The target is a nucleotidyltransferase domain protein from Prevotellaceae.

Target sequence: MKKNPIIEAMHNKLYEIDPHAKAILFGSRARGTEHEGSDWDILILLDKPKVTLQDYDKYSYPLRELGWDIDETMNPILFSQKEWEENHYTLFNHNVTREGITI

Starting minibinder sequence: SPGYYDLAEEAVNKFYERARPHELTDVRFYRDKLDKARREGAGKDTMVKLLRFAAKVVRYAGDEELVKEVRELKGKAKKAN

Computed backbone of the complex, before any changes:
């Protein structure tokens, strides 16, 4: 199956930043209900106890820059693995768990 | 209207006013893009991207008249040449 070039670019950028981070595509692009111009909603799970403000500079800024450069809107959302597990009861966690696609 | 940059600036300011600590990186990202566009002049594609972002922020703020103005300018920017 051919890889989507945008998904491949996101994977490669994240791997360059942190090979231990995991990225999960969710939202309309994961469900296949997207329209032209729909955001790329990406959950990034960090292998650490807690997300810090520095992590947004490290992960979010470069992914938004990638989106900007290719005329796409990338919307990264950060959790640590531990924080994600602690938030298992939320509607957001349920939706991502049900529909998410690891990239 | 020659106010594209002023409208984008207003959107960045509204975003900053409402930003949570984890969103400050995103505020800085948009500020950086606006500042670069002001210095170098924005082409059509850059202006559309700035106005797309502005529309999101202004809609979130609930300013109905500003939302309409941003959308009209975005439409004009898309149609430019």
């Amino acid at each position: 199956m051919k890889k989507n070039p945008i998904i491949e670019a996101m994977h490669n950028k994240l791997y360059e930043i942190d090979p231990h981070a995991k990225a999960i595509l969710f939202g309309s692009r994961a469900r296949g209900t997207e329209h032209e111009g729909s955001d790329w909603d990406i959950l990034i799970l960090l292998d650490k106890p807690k997300v810090t403000l520095q992590d947004y500079d490290k992960y979010s800024y470069p992914l938004r820059e990638l989106g900007w450069d290719i005329d796409e809107t990338m919307n990264p959302i950060l959790f640590s693995q531990k924080e994600w597990e602690e938030n298992h009861y939320t509607l957001f966690n349920h939706n991502v768990t049900r529909e998410g696609i690891t990239i | 209207s020659p106010g594209y940059y002023d409208l984008a600036e207003e959107a960045v300011n509204k975003f900053y006013e409402r930003a949570r600590p984890h969103e400050l990186t995103d505020v800085r990202f948009y500020r950086d893009k606006l500042d670069k566009a002001r210095r170098e002049g924005a082409g059509k594609d850059t202006m559309v991207k700035l106005l797309r972002f502005a529309a999101k922020v202004v809609r979130y703020a609930g300013d109905e008249e500003l939302v309409k103005e941003v959308r009209e300018l975005k439409g004009k920017a898309k149609k430019a040449n």

All structures and changes in binding described here are computed predictions, not measurements.

Would the binder's L50Y variant be expected to bind the target less well than the starting design? No, comparable binding is predicted. L50, on the binder's third helix, rests against target W68, and tyrosine does the same, while binder F53 also comes into contact with that tryptophan. Either an aliphatic or an aromatic side chain seems able to cover this surface. The starting design remains the running best.

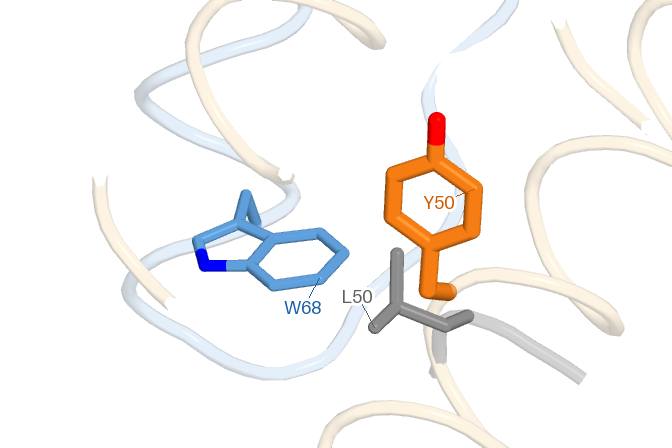
The binder's L50Y mutation beside target W68, with the old side chain in gray, the new one in orange and the target in blue. Each close-up shows one of several predicted models, with close polar atoms joined by dashes; the discussion ignores those that don't recur across predictions.

Is it correct to say that the variant with D26S and K49A is predicted to outperform the running best? No, it is predicted to underperform by a wide margin. On the binder's second helix, D26 forms a salt bridge with target R64, which serine replaces with a hydrogen bond. Binder K49 hydrogen-bonds to the backbone of target W68 and lies against W68 and D71, whereas alanine keeps only the W68 packing. Either loss could be responsible, and a new salt bridge from binder R59 to target D39 does not appear to compensate.

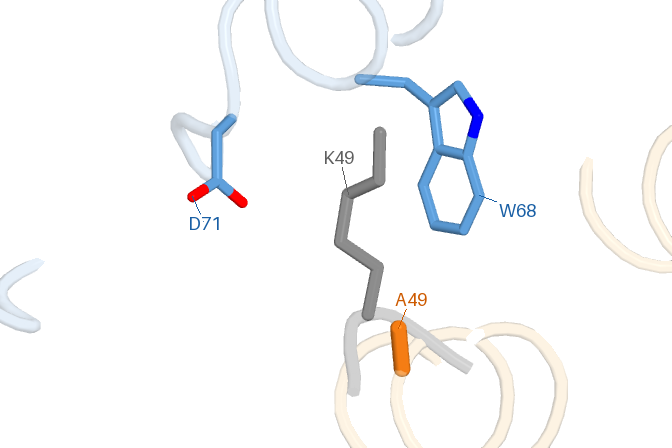
The binder's K49A mutation with target W68 and D71.

Would D26A together with K49S be a gain or a loss for binding? A predicted loss. The binder's A26 still touches target R64 but cannot pair with its charge, and binder S49 touches target W68 without bonding to its backbone. This pair, like the previous one, removes a salt bridge and a backbone hydrogen bond, suggesting that at least one of them matters. The binder keeps D26 and K49.

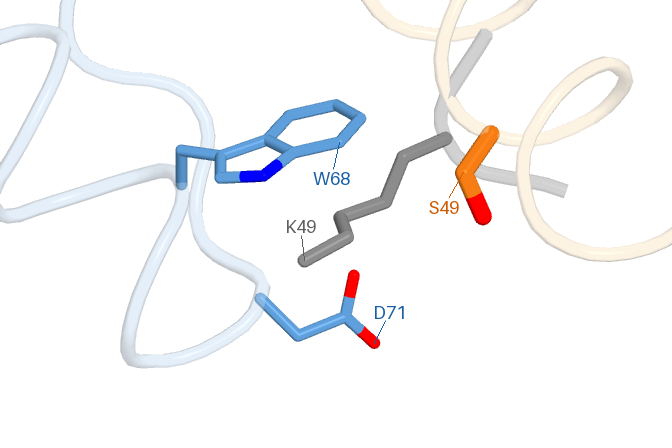
The binder's K49S mutation with target W68 and D71.

Is the F29Q variant an improvement over the running best? No, it is predicted to be a large step backward. Binder F29 sits on the second helix among target Y61, R64, E65 and W68. With glutamine there, the binder cannot be placed reliably on the target, so its new contacts are unknown. A polar amide is probably a poor match for a patch formed by aromatic rings and the carbon stems of charged side chains.

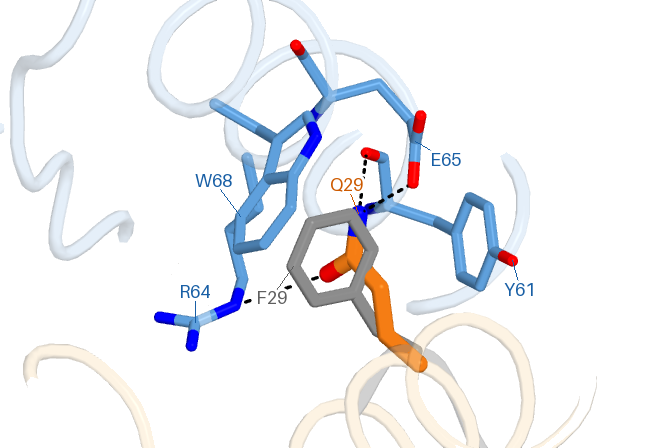
The binder's F29Q mutation among target Y61, R64, E65 and W68.

Compare the D32Y variant with the running best: which is expected to bind more tightly? The running best, by far. D32, on the binder's second helix, hydrogen-bonds to target Y61. Tyrosine gives up that bond and only grazes target E65, while binder T25 loses contact with target Y56. The large ring may be unable to meet the target's hydroxyl as the short carboxylate does.

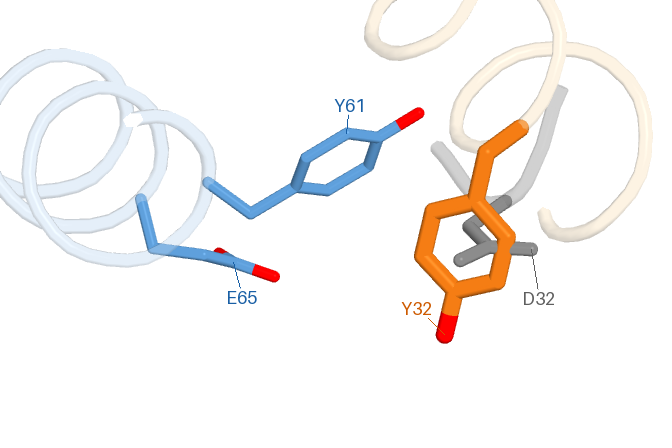
The binder's D32Y mutation near target Y61 and E65.

Would the T46I variant be expected to bind less well than the running best? No, the prediction is about the same. T46, on the binder's third helix, only brushes target W68, and isoleucine makes fuller contact. A hydrophobic side chain is a natural partner for tryptophan, but the added packing brings no clear advantage, and threonine stays.

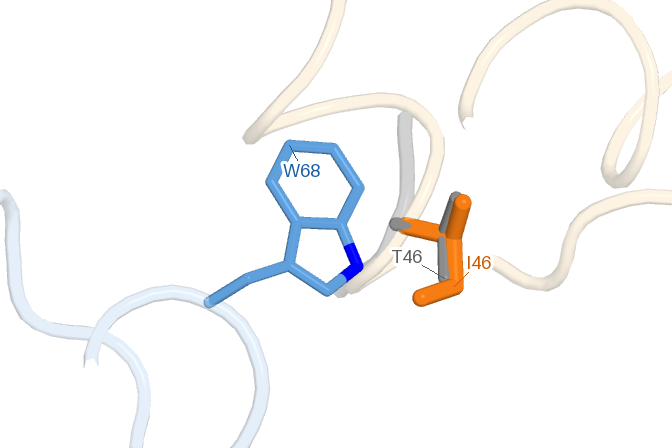
The binder's T46I mutation beside target W68.

Is it fair to say that the variant with T25K and R28Y outperforms the running best? No, its predicted binding is much poorer. On the binder's second helix, T25 lies against target Y56 and Y61 and hydrogen-bonds to target D57. Binder R28 forms a salt bridge with that same aspartate and also touches Y61. The variant yields no trustworthy bound arrangement. Crowding by the long lysine or loss of the arginine's charge pairing could explain this, but the two cannot be separated.

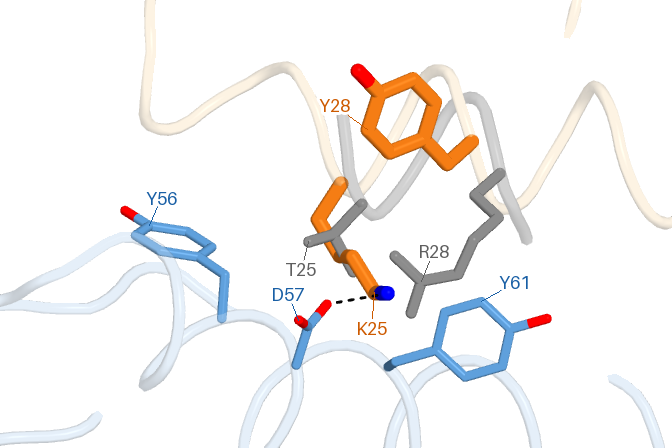
The binder's T25K and R28Y mutations with target Y56, D57 and Y61.

Would E64P be a gain or a loss for binding? Neither one, in the prediction. This position is on the binder's fourth helix, where neither glutamate nor proline makes lasting contact with the target. Elsewhere, binder D26 gains a hydrogen bond to target S60, and binder K49 slips away from target D71. Proline often disturbs a helix, yet it seems tolerated here. The running best is unchanged.

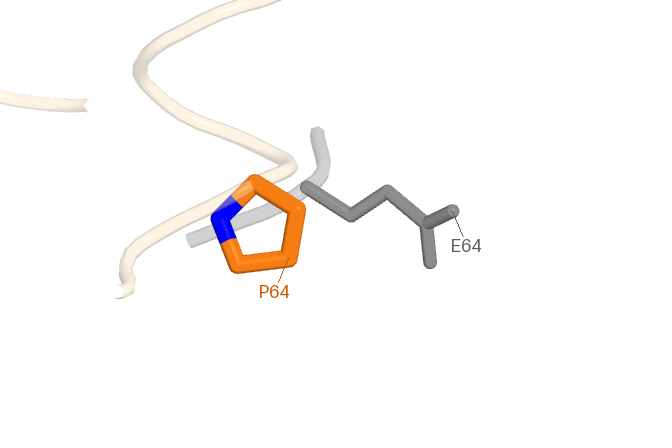
The binder's E64P mutation, with no target residue close enough to draw.

Is the F29L variant an improvement over the running best? Yes, a predicted improvement. Leucine keeps the packing against target Y61, R64 and E65 but no longer reaches W68. The binder's third helix takes up more of that surface: its T46 and F53 settle against target W68, and F53 also meets target G67, although binder K49 loses touch with target D71. The smaller hydrophobic side chain may let its neighbors fit more closely. F29L is carried forward in the new running best.

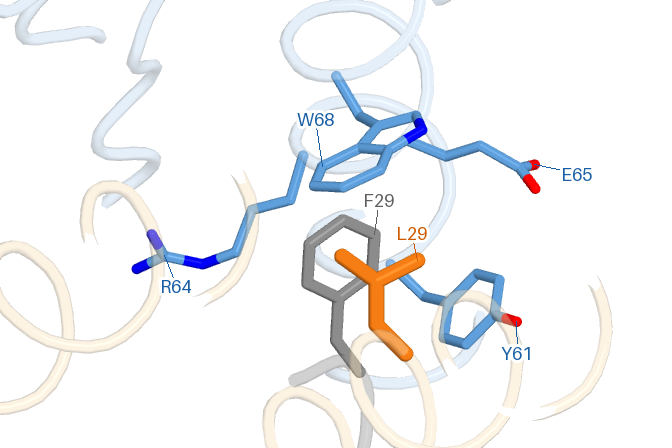
The binder's F29L mutation among target Y61, R64, E65 and W68.

Compare the D63H variant with the running best: which is modelled to bind more tightly? The D63H variant. The position lies in a binder loop, and neither residue touches the target consistently. Binder F53 and K56 actually lose their contacts with target T73, and binder R59 loses a salt bridge with target D39, so the contacts do not explain the gain. D63H joins F29L in the running best.

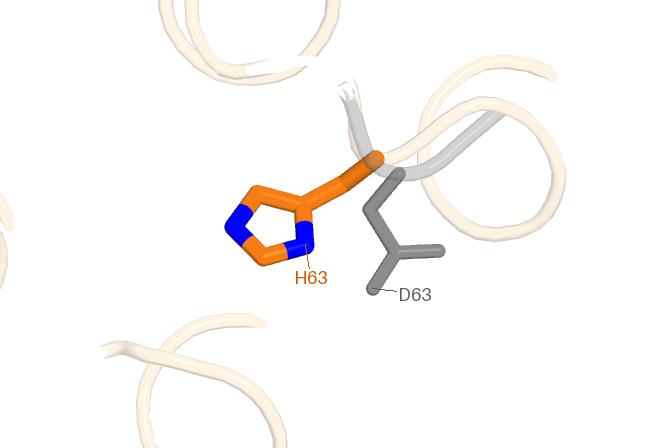
The binder's D63H mutation, with no target residue near enough to show.

Would the variant with R28H and D32F be expected to bind less well than the running best? Yes, it is predicted to bind much more weakly. The mutations replace the binder's salt bridge partner for target D57 and its hydrogen bond partner for target Y61, and no dependable complex emerges. Histidine is shorter than arginine and mostly uncharged, while phenylalanine has no polar group, so either could be at fault. The binder keeps R28 and D32.

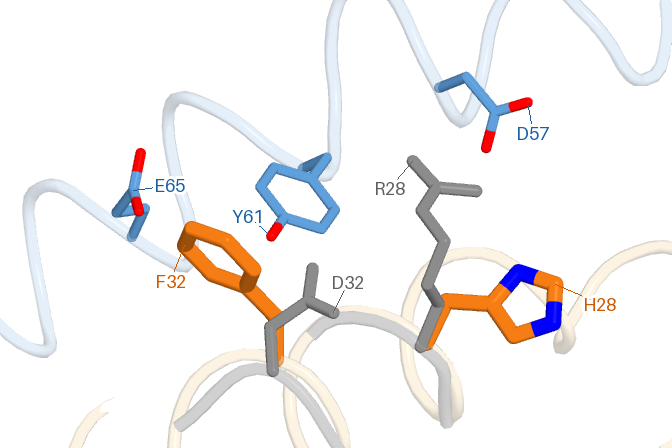
The binder's R28H and D32F mutations, laid onto the earlier design's pose, with target D57, Y61 and E65.

Is it correct to say that the variant with T25I and T46F outperforms the running best? No, it is predicted to fall far short. Binder I25 lies against target Y56, D57 and Y61 but lacks the hydroxyl with which threonine bonds to D57. Binder F46 touches target W68, as T46 already does. Binder K49 gains a salt bridge with target D71, but binder P21 leaves target L53, and binder F53 leaves target G67 and D71. The missing hydrogen bond, the added bulk or both may unsettle the fit.

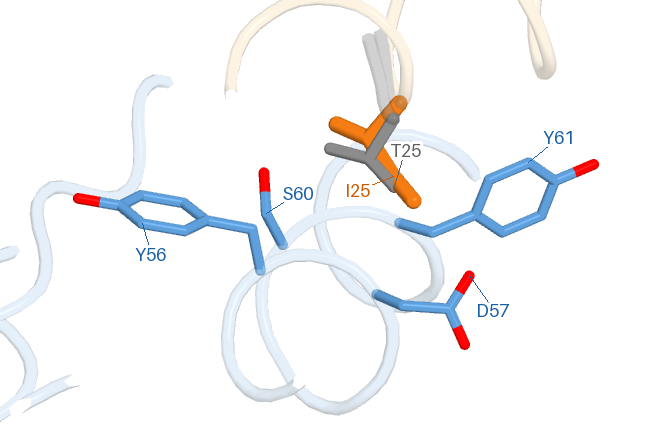
The binder's T25I mutation with target Y56, D57, S60 and Y61.

Would K33F be a gain or a loss for binding? A large predicted loss. K33, on the binder's second helix, lies along target E65 and W68 and forms a salt bridge with the glutamate. With phenylalanine, the binder's placement becomes uncertain. Lysine probably suits this spot because it offers both a carbon chain for the tryptophan and a positive tip for the acid, and an aromatic ring cannot supply the charge.

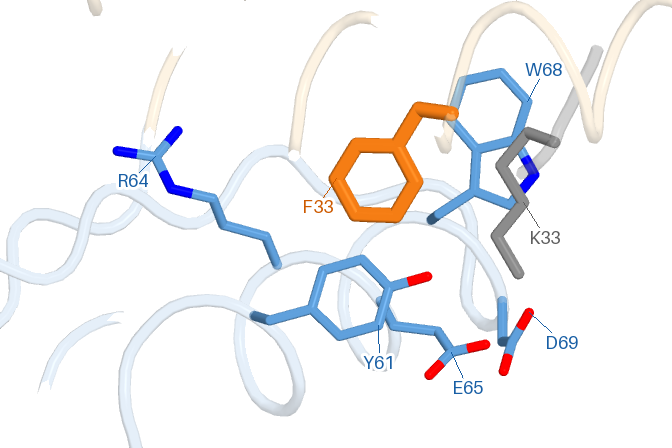
The binder's K33F mutation with target Y61, R64, E65, W68 and D69.

Is the L29F variant an improvement over the running best? No, it is predicted to be on par. The restored phenylalanine reaches target W68 again, alongside Y61, R64 and E65. Binder T25 shifts its packing from target D57 to Y61, while binder K33 and F53 lose packing with target E65 and G67, respectively. Leucine's earlier advantage does not reappear now that the binder carries D63H, so it may be modest or depend on the rest of the sequence. Leucine stays.

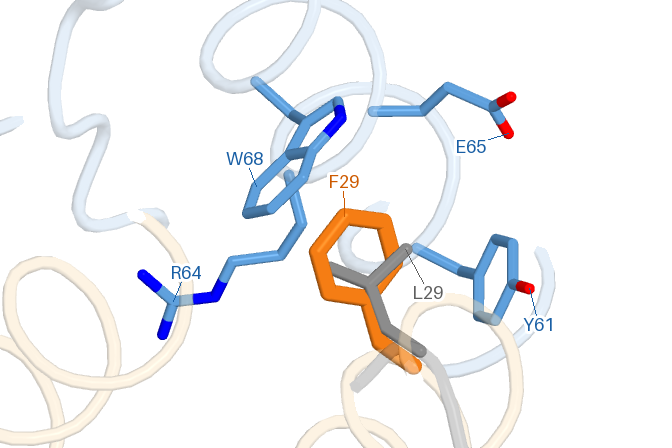
The binder's L29F mutation among target Y61, R64, E65 and W68.

Compare the variant carrying F53L and Y60H with the running best: which is expected to bind more tightly? The running best, by a wide margin. On the binder's third helix, F53 spreads across target G67, W68, D71 and E72, whereas leucine meets only W68 and T73. Binder Y60 rests on target N75 and I77; histidine keeps N75 and hydrogen-bonds to target D39. Binder R59 also pairs with D39, and binder K33 loses packing with target E65. Losing the broad phenyl ring may outweigh the polar gains, though neither mutation is tested alone.

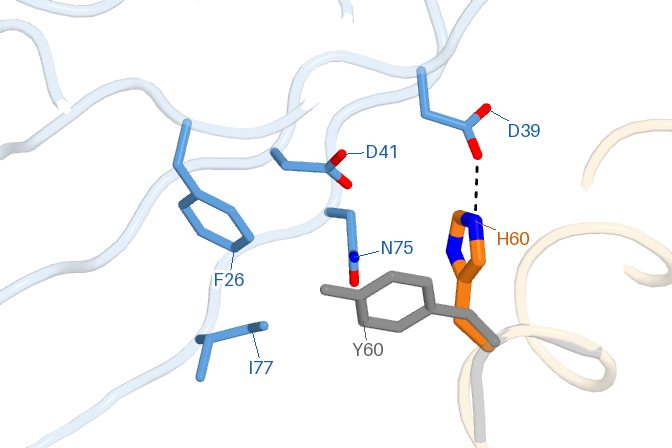
The binder's Y60H mutation with target F26, D39, D41, N75 and I77.

Would the variant with V57T and Y60N be expected to bind less well than the running best? No, it is predicted to bind better. On the binder's third helix, V57 simply touches target R64, while the similarly sized threonine hydrogen-bonds to it. Binder N60 gives up tyrosine's contact with target I77, keeps N75 and hydrogen-bonds to D39. Binder F53 and K56 regain target T73, and binder R59 pairs with target D39 again. Small polar side chains seem to suit this charged region, although the credit cannot be divided between the mutations. Both are carried forward.

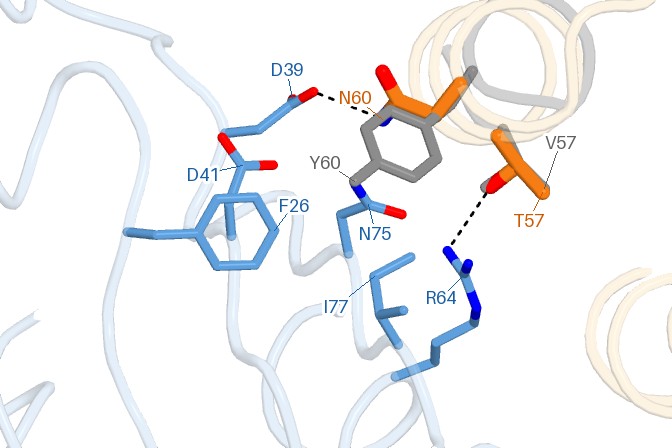
The binder's V57T and Y60N mutations with target F26, D39, D41, R64, N75 and I77.

The best design overall carries F29L, V57T, Y60N and D63H, and it is predicted to bind far better than the starting design, with a confidently modelled interface.

Final sequence: SPGYYDLAEEAVNKFYERARPHELTDVRLYRDKLDKARREGAGKDTMVKLLRFAAKTVRNAGHEELVKEVRELKGKAKKAN

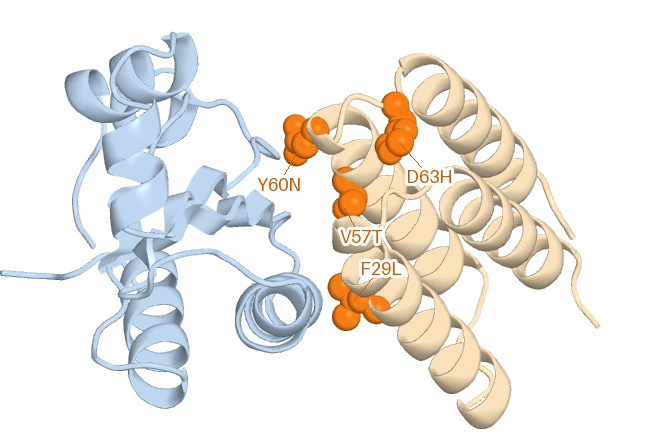
The whole final complex, with the target in pale blue, the binder in pale orange and the side chains that differ from the start as orange spheres.

Against this target, the predictions favor a binder whose second and third helices surround a hydrophobic center with well-matched polar groups. Binder position 29 wants a hydrophobic side chain against target Y61, R64 and E65, with leucine at least as good as phenylalanine. Binder T46, K49, L50 and F53 cover target W68, and neither isoleucine at 46 nor tyrosine at 50 adds a clear benefit.

Around that center, the favored design pairs binder D26, R28, K33 and R52 with target R64, D57, E65 and D71, respectively, and binder K56 and R59 with target D39. It places short hydrogen-bonding side chains at binder positions 25, 32, 57 and 60, facing target D57, Y61, R64 and D39 in turn. Histidine at binder position 63 is also favored, for no reason evident in the contacts.

The predictions argue against glutamine at binder position 29 and against aromatic replacements for binder D32 or K33. With less certainty about each position, because the mutations come in pairs, they also discourage shortening binder D26 and K49, enlarging its T25 or T46, and replacing its R28 or F53.